# Reshaping a minibinder against a Rap1a domain protein

The starting design was an 82-residue helical minibinder set against a Rap1a immunity protein domain-containing protein from Mesorhizobium.

Target sequence: MQSVGTAIALVIVSVGTAGADGKSSREAYDTCLTDGMVKFKDLCEPADQIAEAVVIGCNPQLYSLLTFLEHLKVSDLVKLAAQARHTKADQIMSLLLEYRLQHPCQ

Starting binder sequence: NNMTKKEIKKVIKRLAKKLAAMDDDEDLSNEEVDQLYEALVTLVESDDDSEENRRLLPELLDVIAYYFFDRIPFPEFKKYPQ

The predicted pose of the binder on its target:
Amino acid sequence: MQSVGTAIALVIVSVGTAGADGKSSREAYDTCLTDGMVKFKDLCEPADQIAEAVVIGCNPQLYSLLTFLEHLKVSDLVKLAAQARHTKADQIMSLLLEYRLQHPCQ
Amino acid sequence: NNMTKKEIKKVIKRLAKKLAAMDDDEDLSNEEVDQLYEALVTLVESDDDSEENRRLLPELLDVIAYYFFDRIPFPEFKKYPQ
Repeated sequence: MQSVGTAIALVIVSVGTAGADGKSSREAYDTCLTDGMVKFKDLCEPADQIAEAVVIGCNPQLYSLLTFLEHLKVSDLVKLAAQARHTKADQIMSLLLEYRLQHPCQ
Repeated sequence: NNMTKKEIKKVIKRLAKKLAAMDDDEDLSNEEVDQLYEALVTLVESDDDSEENRRLLPELLDVIAYYFFDRIPFPEFKKYPQ
């Protein structure tokens, strides 16, 4: 890293702000989901199966994001993880179906 | 304790209202997400087992889950390469 001292100082300066770390982790998860959806968008498999595959592929990013919430009981974290995966699968399926209106699958 | 219960209720109400009104391309500030985090840590680490505190945690988690998971993250999906 060519500005190692500068980069380290910037990271150290922002260490006290969980908000910036949470936003970065959310962005990483959303980016992973977007990239997965783009990768598979033209497959003609059922949209719910593609959505599930994309969500599963981004589980590491979801778990990294959940460290923002690590103070919760394990049972609450499990519920939030399941809720997040379900919500994102539904969103991806809906977007894929909308995409297929313009790009019919065969 | 980083926040009082009164402050936590205020954060929940204010940010839930803001999130409901925000466009998909808008975001909370770092300070606003810090407030969600501080409220969460305060409620989880509290030794106050009152009914009010047990009710506040689910309300806070609804706001947190909405912000992190329920917003549609792909407004530009149709813009991806052809």

The binder's helix 2 ran from target Ala18 toward His71, and the loop before it met target Lys23 and Arg26. Helix 3 placed two phenylalanines around target Leu65, while the following loop and helix 4 covered target Met37, Leu95 and Tyr99.

All structures and binding effects here are model predictions, and experiments might disagree. Each variant carried replacements in the binder and was compared with the template, the best design up to that point.

## Helix 2 and the preceding loop

The first variant combined p.Asp34Glu and p.Leu40Tyr. Asp34 had hydrogen-bonded to the target backbone at Ala18 and Gly19, and Leu40 had touched target Leu69 and Leu72. The pair ranked higher and became the template. Glu34 kept those bonds and added packing against Ala18, while Tyr40 rested on Leu72. Glutamate's longer reach may have helped, though neither replacement was tested alone.

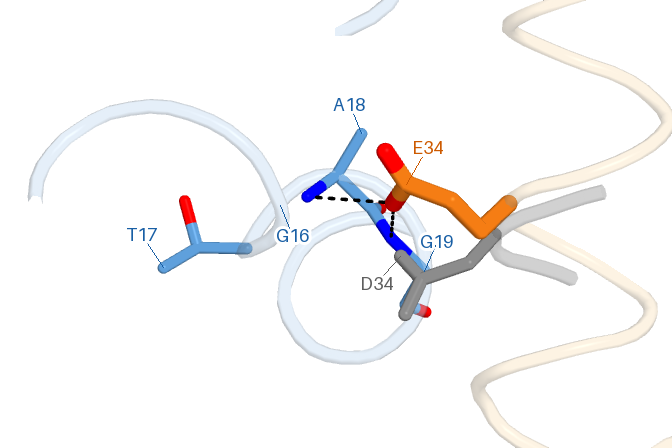
The p.Asp34Glu replacement, old side chain gray and new orange, beside target Ala18 and Gly19 in blue. The close-ups each come from a single predicted structure, whose polar contacts are dashed; some don't hold up in repeat predictions, and the text doesn't count them.

Next came p.Tyr37Trp, where the tyrosine had touched target Ala18 and hydrogen-bonded to Glu70. Computed binding went down. Tryptophan lay against target Leu69, His71 and Leu72 without that bond, and binder Val33 and Glu34 lost contacts, suggesting that the bulkier ring displaced the helix.

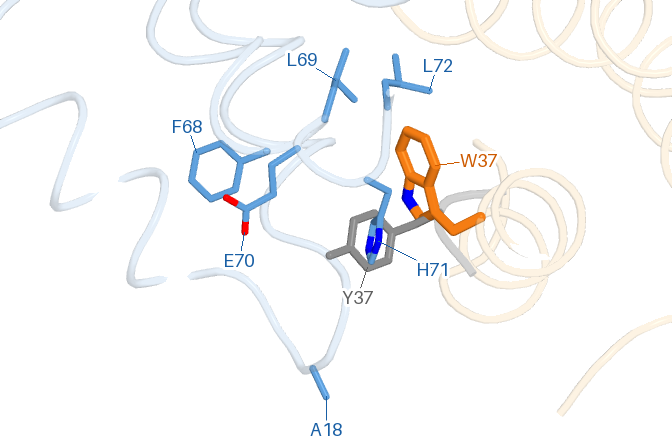
The p.Tyr37Trp replacement near target Ala18, Glu70 and His71.

One variant joined p.Asp27Trp, p.Asn30Val and p.Asp70Thr. The original residues had formed, respectively, a salt bridge with target Arg26, a hydrogen bond to Lys23 and a backbone hydrogen bond to Gln91. By the model, it was far less likely to bind, and it could not be placed reliably. Removing polar partners from the positive patch was a plausible cause.

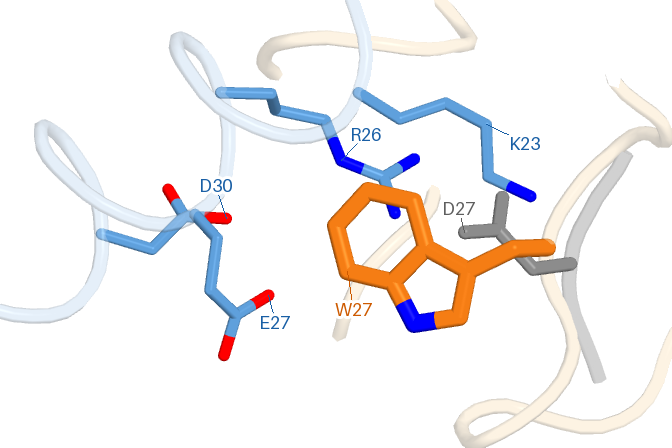
The p.Asp27Trp replacement near target Lys23 and Arg26, with the variant overlaid on the earlier pose.

## Helix 3 and its neighbours

The replacement p.Phe68Met removed a ring that had touched target Gly22, Arg26 and Leu65. It was predicted to strengthen binding and was carried forward. Methionine kept only the Leu65 contact, while binder Tyr40 and Leu61 reached target Asp76. A flexible hydrophobic chain perhaps let the helices settle more comfortably.

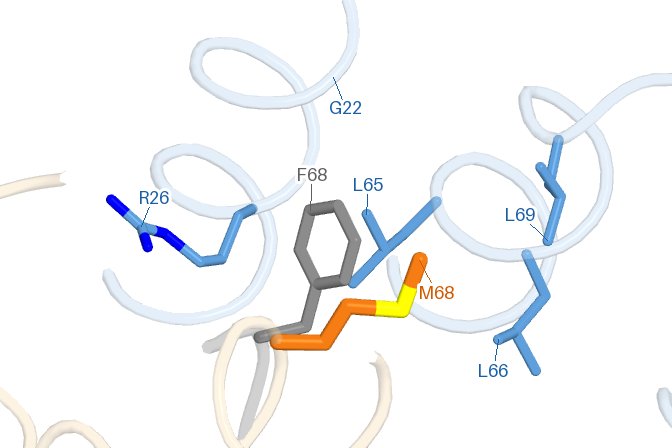
The p.Phe68Met replacement among target Gly22, Arg26 and Leu65.

Then p.Glu45Thr, p.Leu61Gln and p.Lys79Ile were combined. Glu45 had grazed target His71, Leu61 had touched Asp76, and Lys79 had lacked a regular partner. This variant ranked much lower. Thr45 met target His71, Gln61 hydrogen-bonded to Asp76 and Ile79 reached Leu95, but binder Tyr40 and Val41 lost contacts. No single cause stood out.

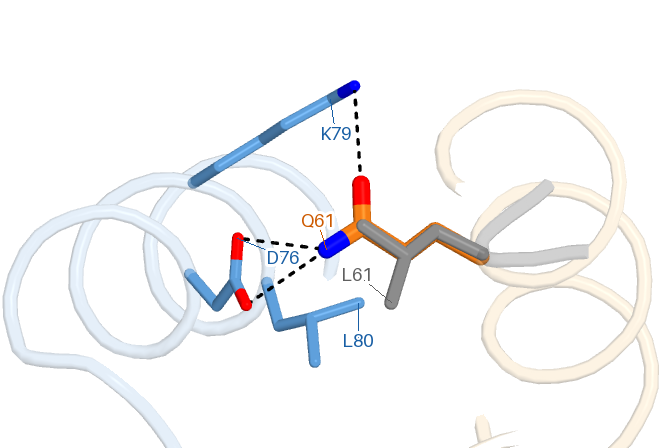
The p.Leu61Gln replacement near target Asp76 and Leu80.

Another variant carried p.Val41Gln, p.Tyr67Glu and p.Ile72His, at positions that had touched target His71, Arg26 and Gln91, respectively. Computed binding fell sharply. The binder shifted, and although Gln41 and His72 made new hydrogen bonds, Glu67 scarcely reached target Arg26. An opposite charge may have been a poor substitute for a ring lying against the arginine.

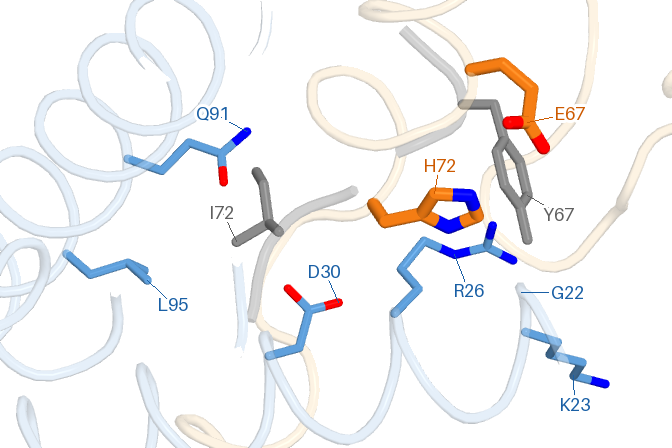
The p.Tyr67Glu and p.Ile72His replacements around target Arg26 and Gln91.

## Across helices 2, 3 and 4

The set p.Asn30Asp, p.Tyr37His and p.Pro81Leu followed. Asn30 had hydrogen-bonded to target Lys23, Tyr37 had rested on target Phe68 and Leu69, and Pro81 had made no lasting contact. Together they were predicted to boost binding, giving a new template. Asp30 formed a salt bridge with Lys23, His37 hydrogen-bonded to target Glu70 and the Phe68 backbone, and Leu81 lay against target Glu98 and Tyr99. Any of these could have contributed.

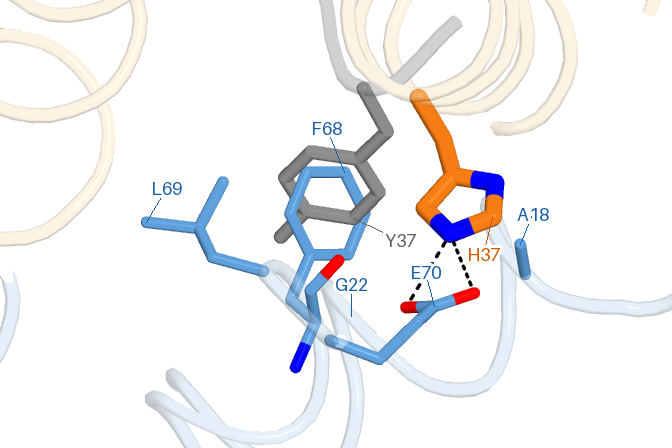
The p.Tyr37His replacement beside target Ala18, Phe68 and Glu70.

In the template, Val33 touched target Gly19, Lys23 and Phe68; Met68 touched target Leu65 and Phe68; and Tyr80 touched target Val38, Lys41 and Tyr99. A variant with p.Val33Ile, p.Met68Phe and p.Tyr80Phe ranked lower. Phe80 kept its partners, but Ile33 and the restored ring at 68 both lost target Phe68. This agreed with the earlier preference for methionine without isolating it.

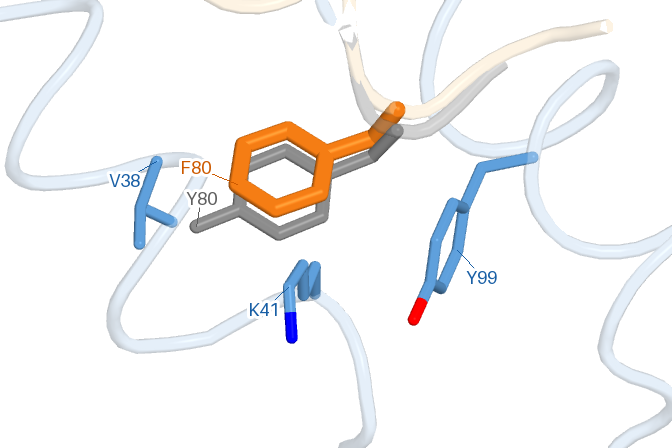
The p.Tyr80Phe replacement against target Val38, Lys41 and Tyr99.

On its own, p.Asp70His altered a residue that had only brushed target Thr87 and Gln91. Computed binding hardly moved, so the template stayed. Histidine hydrogen-bonded to target Gln83 and touched Thr87, but such bonds may merely have replaced bonds to water.

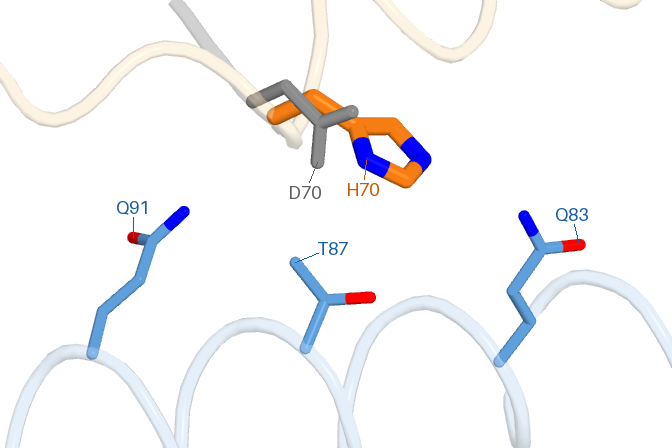
The p.Asp70His replacement near target Gln83, Thr87 and Gln91.

With p.Met68Arg, the side chain resting on target Leu65 and Phe68 was exchanged. The model judged binding much less likely and found no dependable arrangement. A positive charge probably fitted badly in a hydrophobic site next to target Arg26.

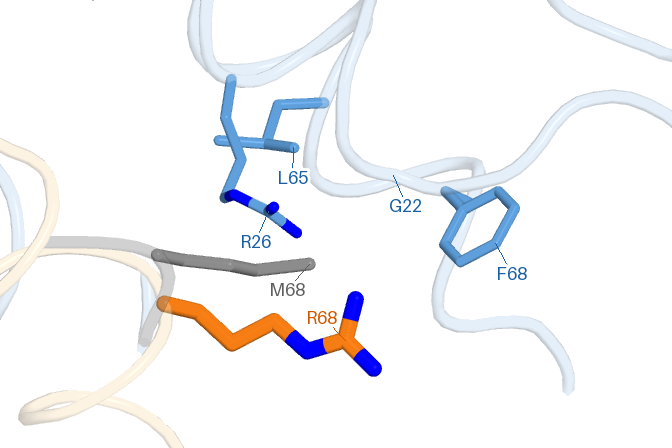
The p.Met68Arg replacement among target Arg26, Leu65 and Phe68.

The pair p.Asp27Leu and p.Tyr80Lys removed the salt bridge to target Arg26 and the ring against target Val38, Lys41 and Tyr99. It was predicted to weaken binding greatly. Lys80 paired with target Asp35, but the binder moved, Leu27 barely reached Arg26, and binder Asp30 lost its bridge to target Lys23. The new charge pair apparently could not offset these losses.

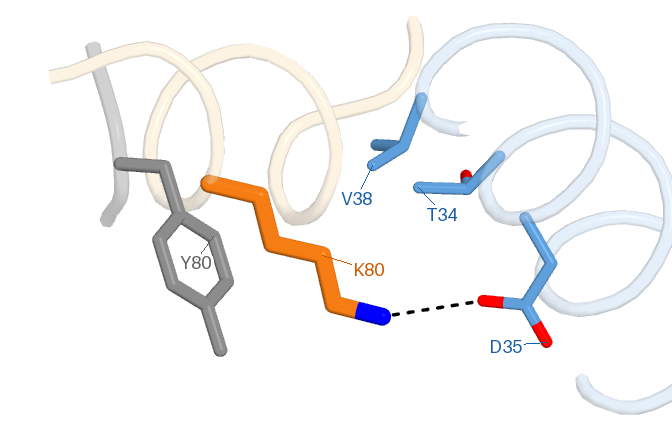
The p.Asp27Leu and p.Tyr80Lys variant's Lys80 near target Asp35 and Val38, with the old binder overlaid on the new pose.

Next, p.His37Ile, p.Phe69Met and p.Tyr80Phe were tried together. His37 had hydrogen-bonded to target Glu70 and the Phe68 backbone, Phe69 had nestled among target Tyr29, Leu62, Leu65, Leu80 and Ala84, and Tyr80 had lain against target Val38, Lys41 and Tyr99. The variant ranked far lower. Phe80 again kept its partners, but Ile37 made neither bond and Met69 lost Tyr29, Leu62 and Leu65. Lost bonds and a poorly filled pocket were both plausible causes.

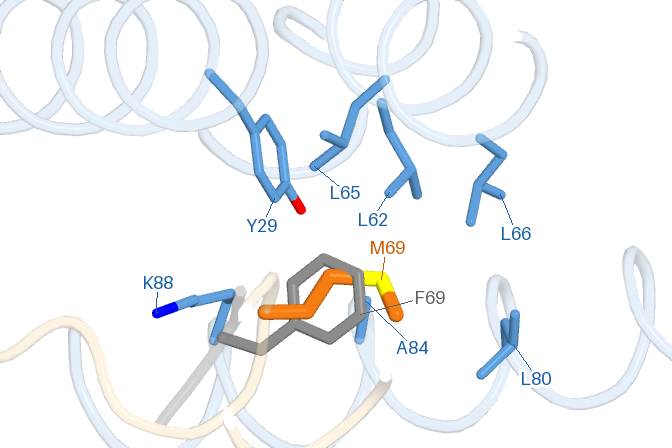
The p.Phe69Met replacement among target Tyr29, Leu62, Leu65 and Ala84.

A further variant combined p.Tyr40Arg, p.Phe77Leu and p.Tyr80Phe. Tyr40 had packed and hydrogen-bonded along target Leu69, Glu70 and Leu72, while Phe77 and Tyr80 had shared the surface around target Val38, Lys41 and Tyr99. Computed binding dropped steeply. Arg40 still bonded to the target backbone but packed only against Leu69, and Leu77 touched only target Leu95. Phe80 spread further, seemingly without making up for the missing rings.

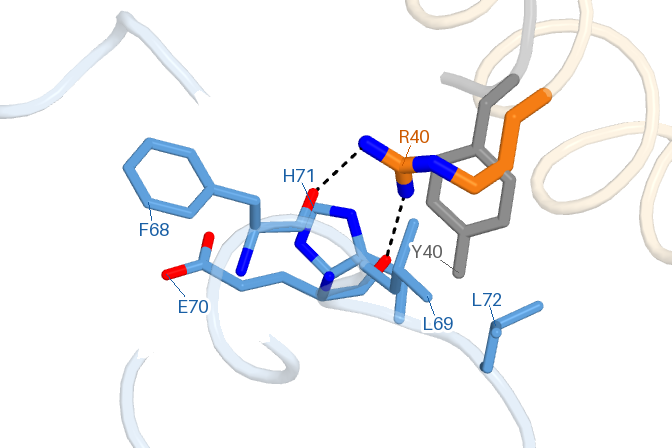
The p.Tyr40Arg replacement along target Phe68 to Leu72.

Both p.Tyr67Ile and p.Ile72Phe changed neighbours of target Arg26: Tyr67 had packed against and hydrogen-bonded to it, and Ile72 had touched it and target Asp30. They were predicted to diminish binding severely. Phe72 kept contact with Arg26, but Ile67 only grazed it, and binder Leu28 and Asp30 lost their links to target Lys23. Tyrosine may have helped hold this patch together, though it was never replaced alone.

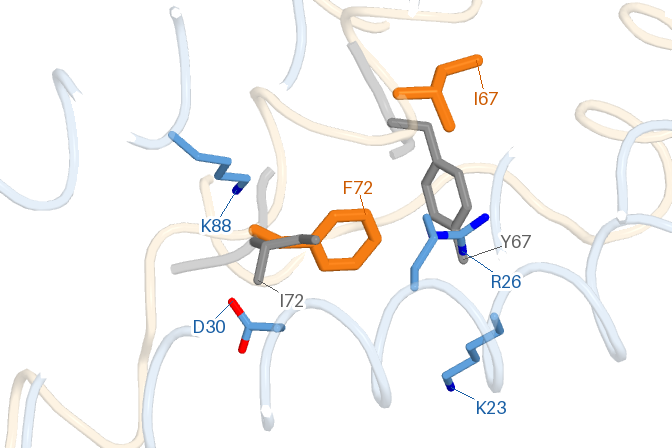
The p.Tyr67Ile and p.Ile72Phe replacements near target Lys23, Arg26 and Asp30.

## Around the central pocket

The replacement p.Ala65Ile enlarged a residue that had barely reached target Leu80 and Gln83. This variant was more likely to bind, by the model, and became the template. Isoleucine packed against Leu80, probably filling space that alanine had left empty.

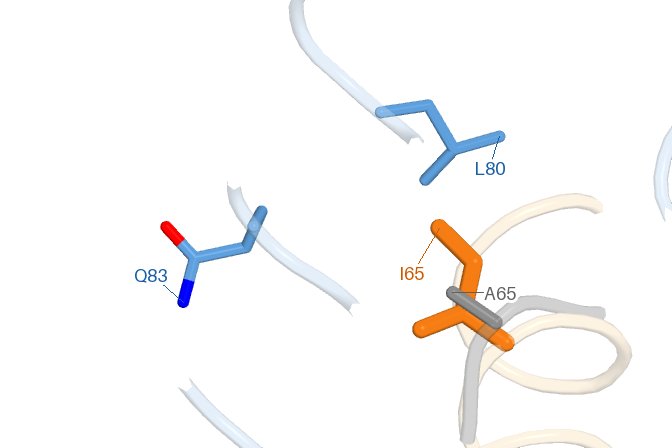
The p.Ala65Ile replacement beside target Leu80 and Gln83.

Then p.Phe74Tyr added a hydroxyl to a ring lying on target Leu33, Met37 and Leu95. It ranked about level and was not kept. Tyrosine preserved that packing and hydrogen-bonded to target Lys88 and Gln91, gains perhaps cancelled by the cost of shedding water.

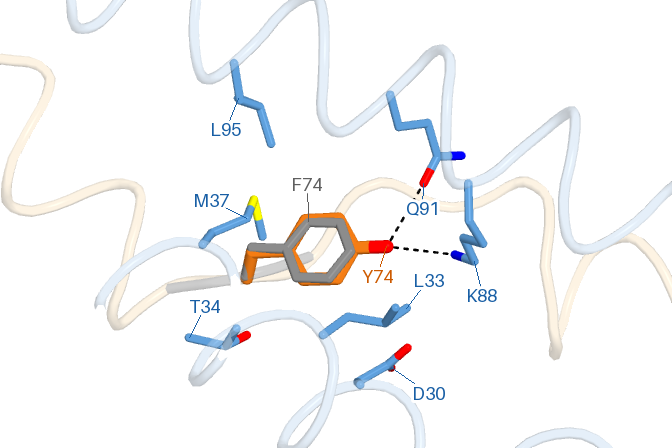
The p.Phe74Tyr replacement near target Leu33, Met37, Lys88 and Gln91.

Binder Leu36, only lightly in contact with target Phe68, was changed by p.Leu36Tyr. Computed binding went down a long way. Tyrosine did pack against Phe68, but binder Glu34 lost its bonds to the target backbone and His37 its bond to target Glu70. The larger ring probably pushed helix 2 out of position.

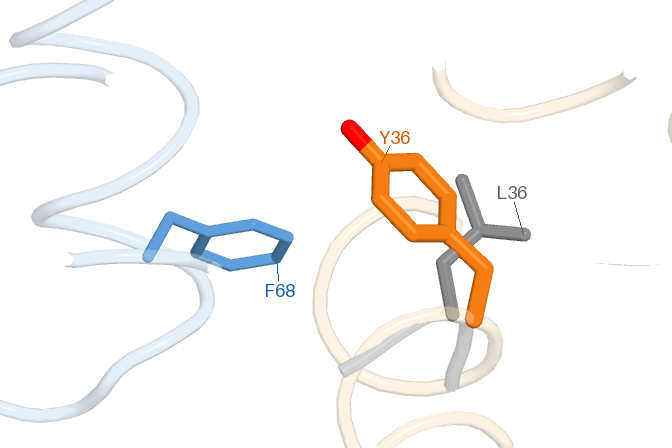
The p.Leu36Tyr replacement beside target Phe68.

One variant brought together p.Pro58Ser, p.Met68Arg and p.Asp70Val. Pro58 had lacked a consistent partner, Met68 had touched target Leu65 and Phe68, and Asp70 had made a backbone hydrogen bond to target Gln91. It ranked far below the template. Ser58 likewise found no partner and Val70 kept the bond, but Arg68 lost Leu65 and sat near target Arg26. Charge repulsion would fit both this result and that of arginine alone.

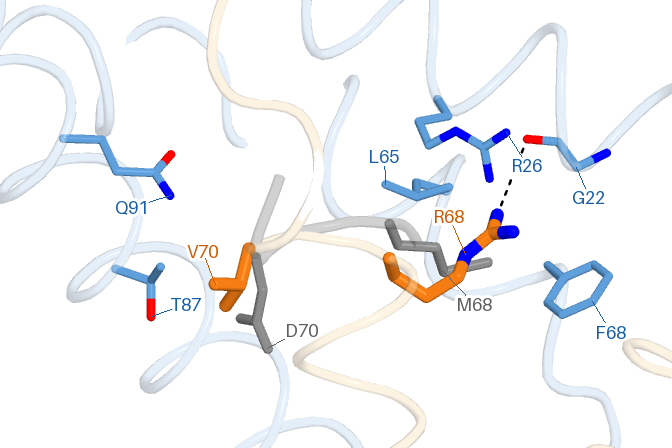
The p.Met68Arg and p.Asp70Val replacements near target Arg26, Leu65 and Gln91.

The replacement p.Leu61Gln was also tried alone, with the leucine now resting on target Leu69. Predicted binding was essentially unchanged, and the template was retained. Glutamine only skimmed target Leu72, suggesting that the leucine's packing mattered little in this template.

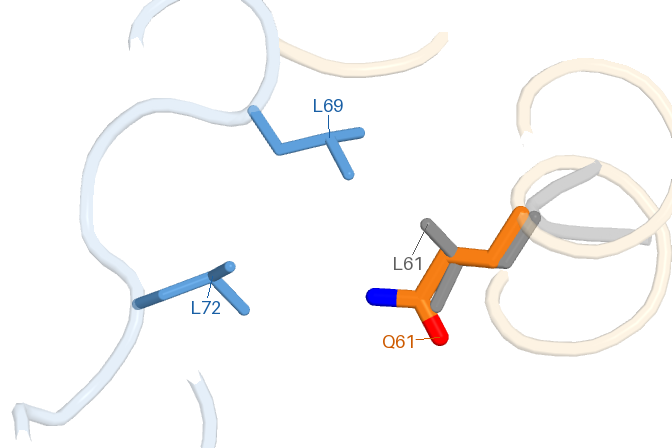
The p.Leu61Gln replacement near target Leu69 and Leu72.

## The resulting interface

The best design carried p.Asn30Asp, p.Asp34Glu, p.Tyr37His, p.Leu40Tyr, p.Ala65Ile, p.Phe68Met and p.Pro81Leu. It ranked far higher than the start, with a confidently modelled interface.

Final binder sequence: NNMTKKEIKKVIKRLAKKLAAMDDDEDLSDEEVEQLHEAYVTLVESDDDSEENRRLLPELLDVIIYYMFDRIPFPEFKKYLQ

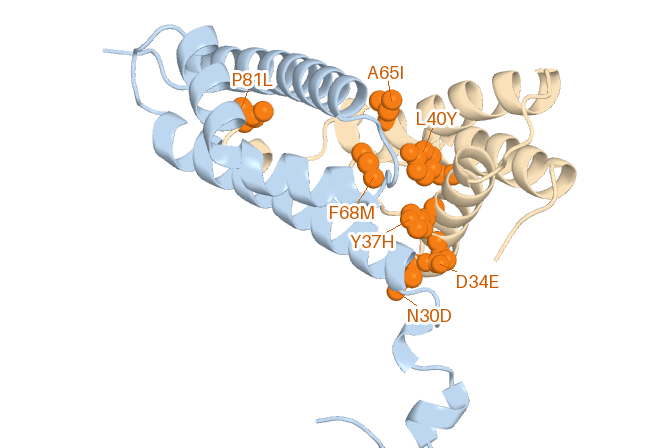
The final complex, target pale blue and binder pale orange, with side chains that differ from the start as orange spheres.

The predictions favored a hydrophobic centre, with flexible methionine at binder position 68 against target Leu65 and Phe68, and isoleucine at 65 against target Leu80. Both preferences came from single replacements. Binder Phe69 filled the neighbouring pocket, while aromatic rings at 74, 77 and 80, joined by Leu81, covered the surface around target Met37, Val38, Leu95 and Tyr99.

Around that centre, the favored designs met target Lys23 and Arg26 with binder Asp27, Asp30 and Tyr67, and offered hydrogen bonds from Glu34, His37 and Tyr40 to the target near Ala18 and Glu70. Support for these residues, and for the rings at 69, 77 and 80, came mostly from combined replacements.

Binder positions 61, 70 and 74 each tolerated a substitution without predicted gain. The model disfavored arginine at 68, tyrosine at 36 and tryptophan at 37, and new contacts generally counted for little when they came at the expense of the existing polar network.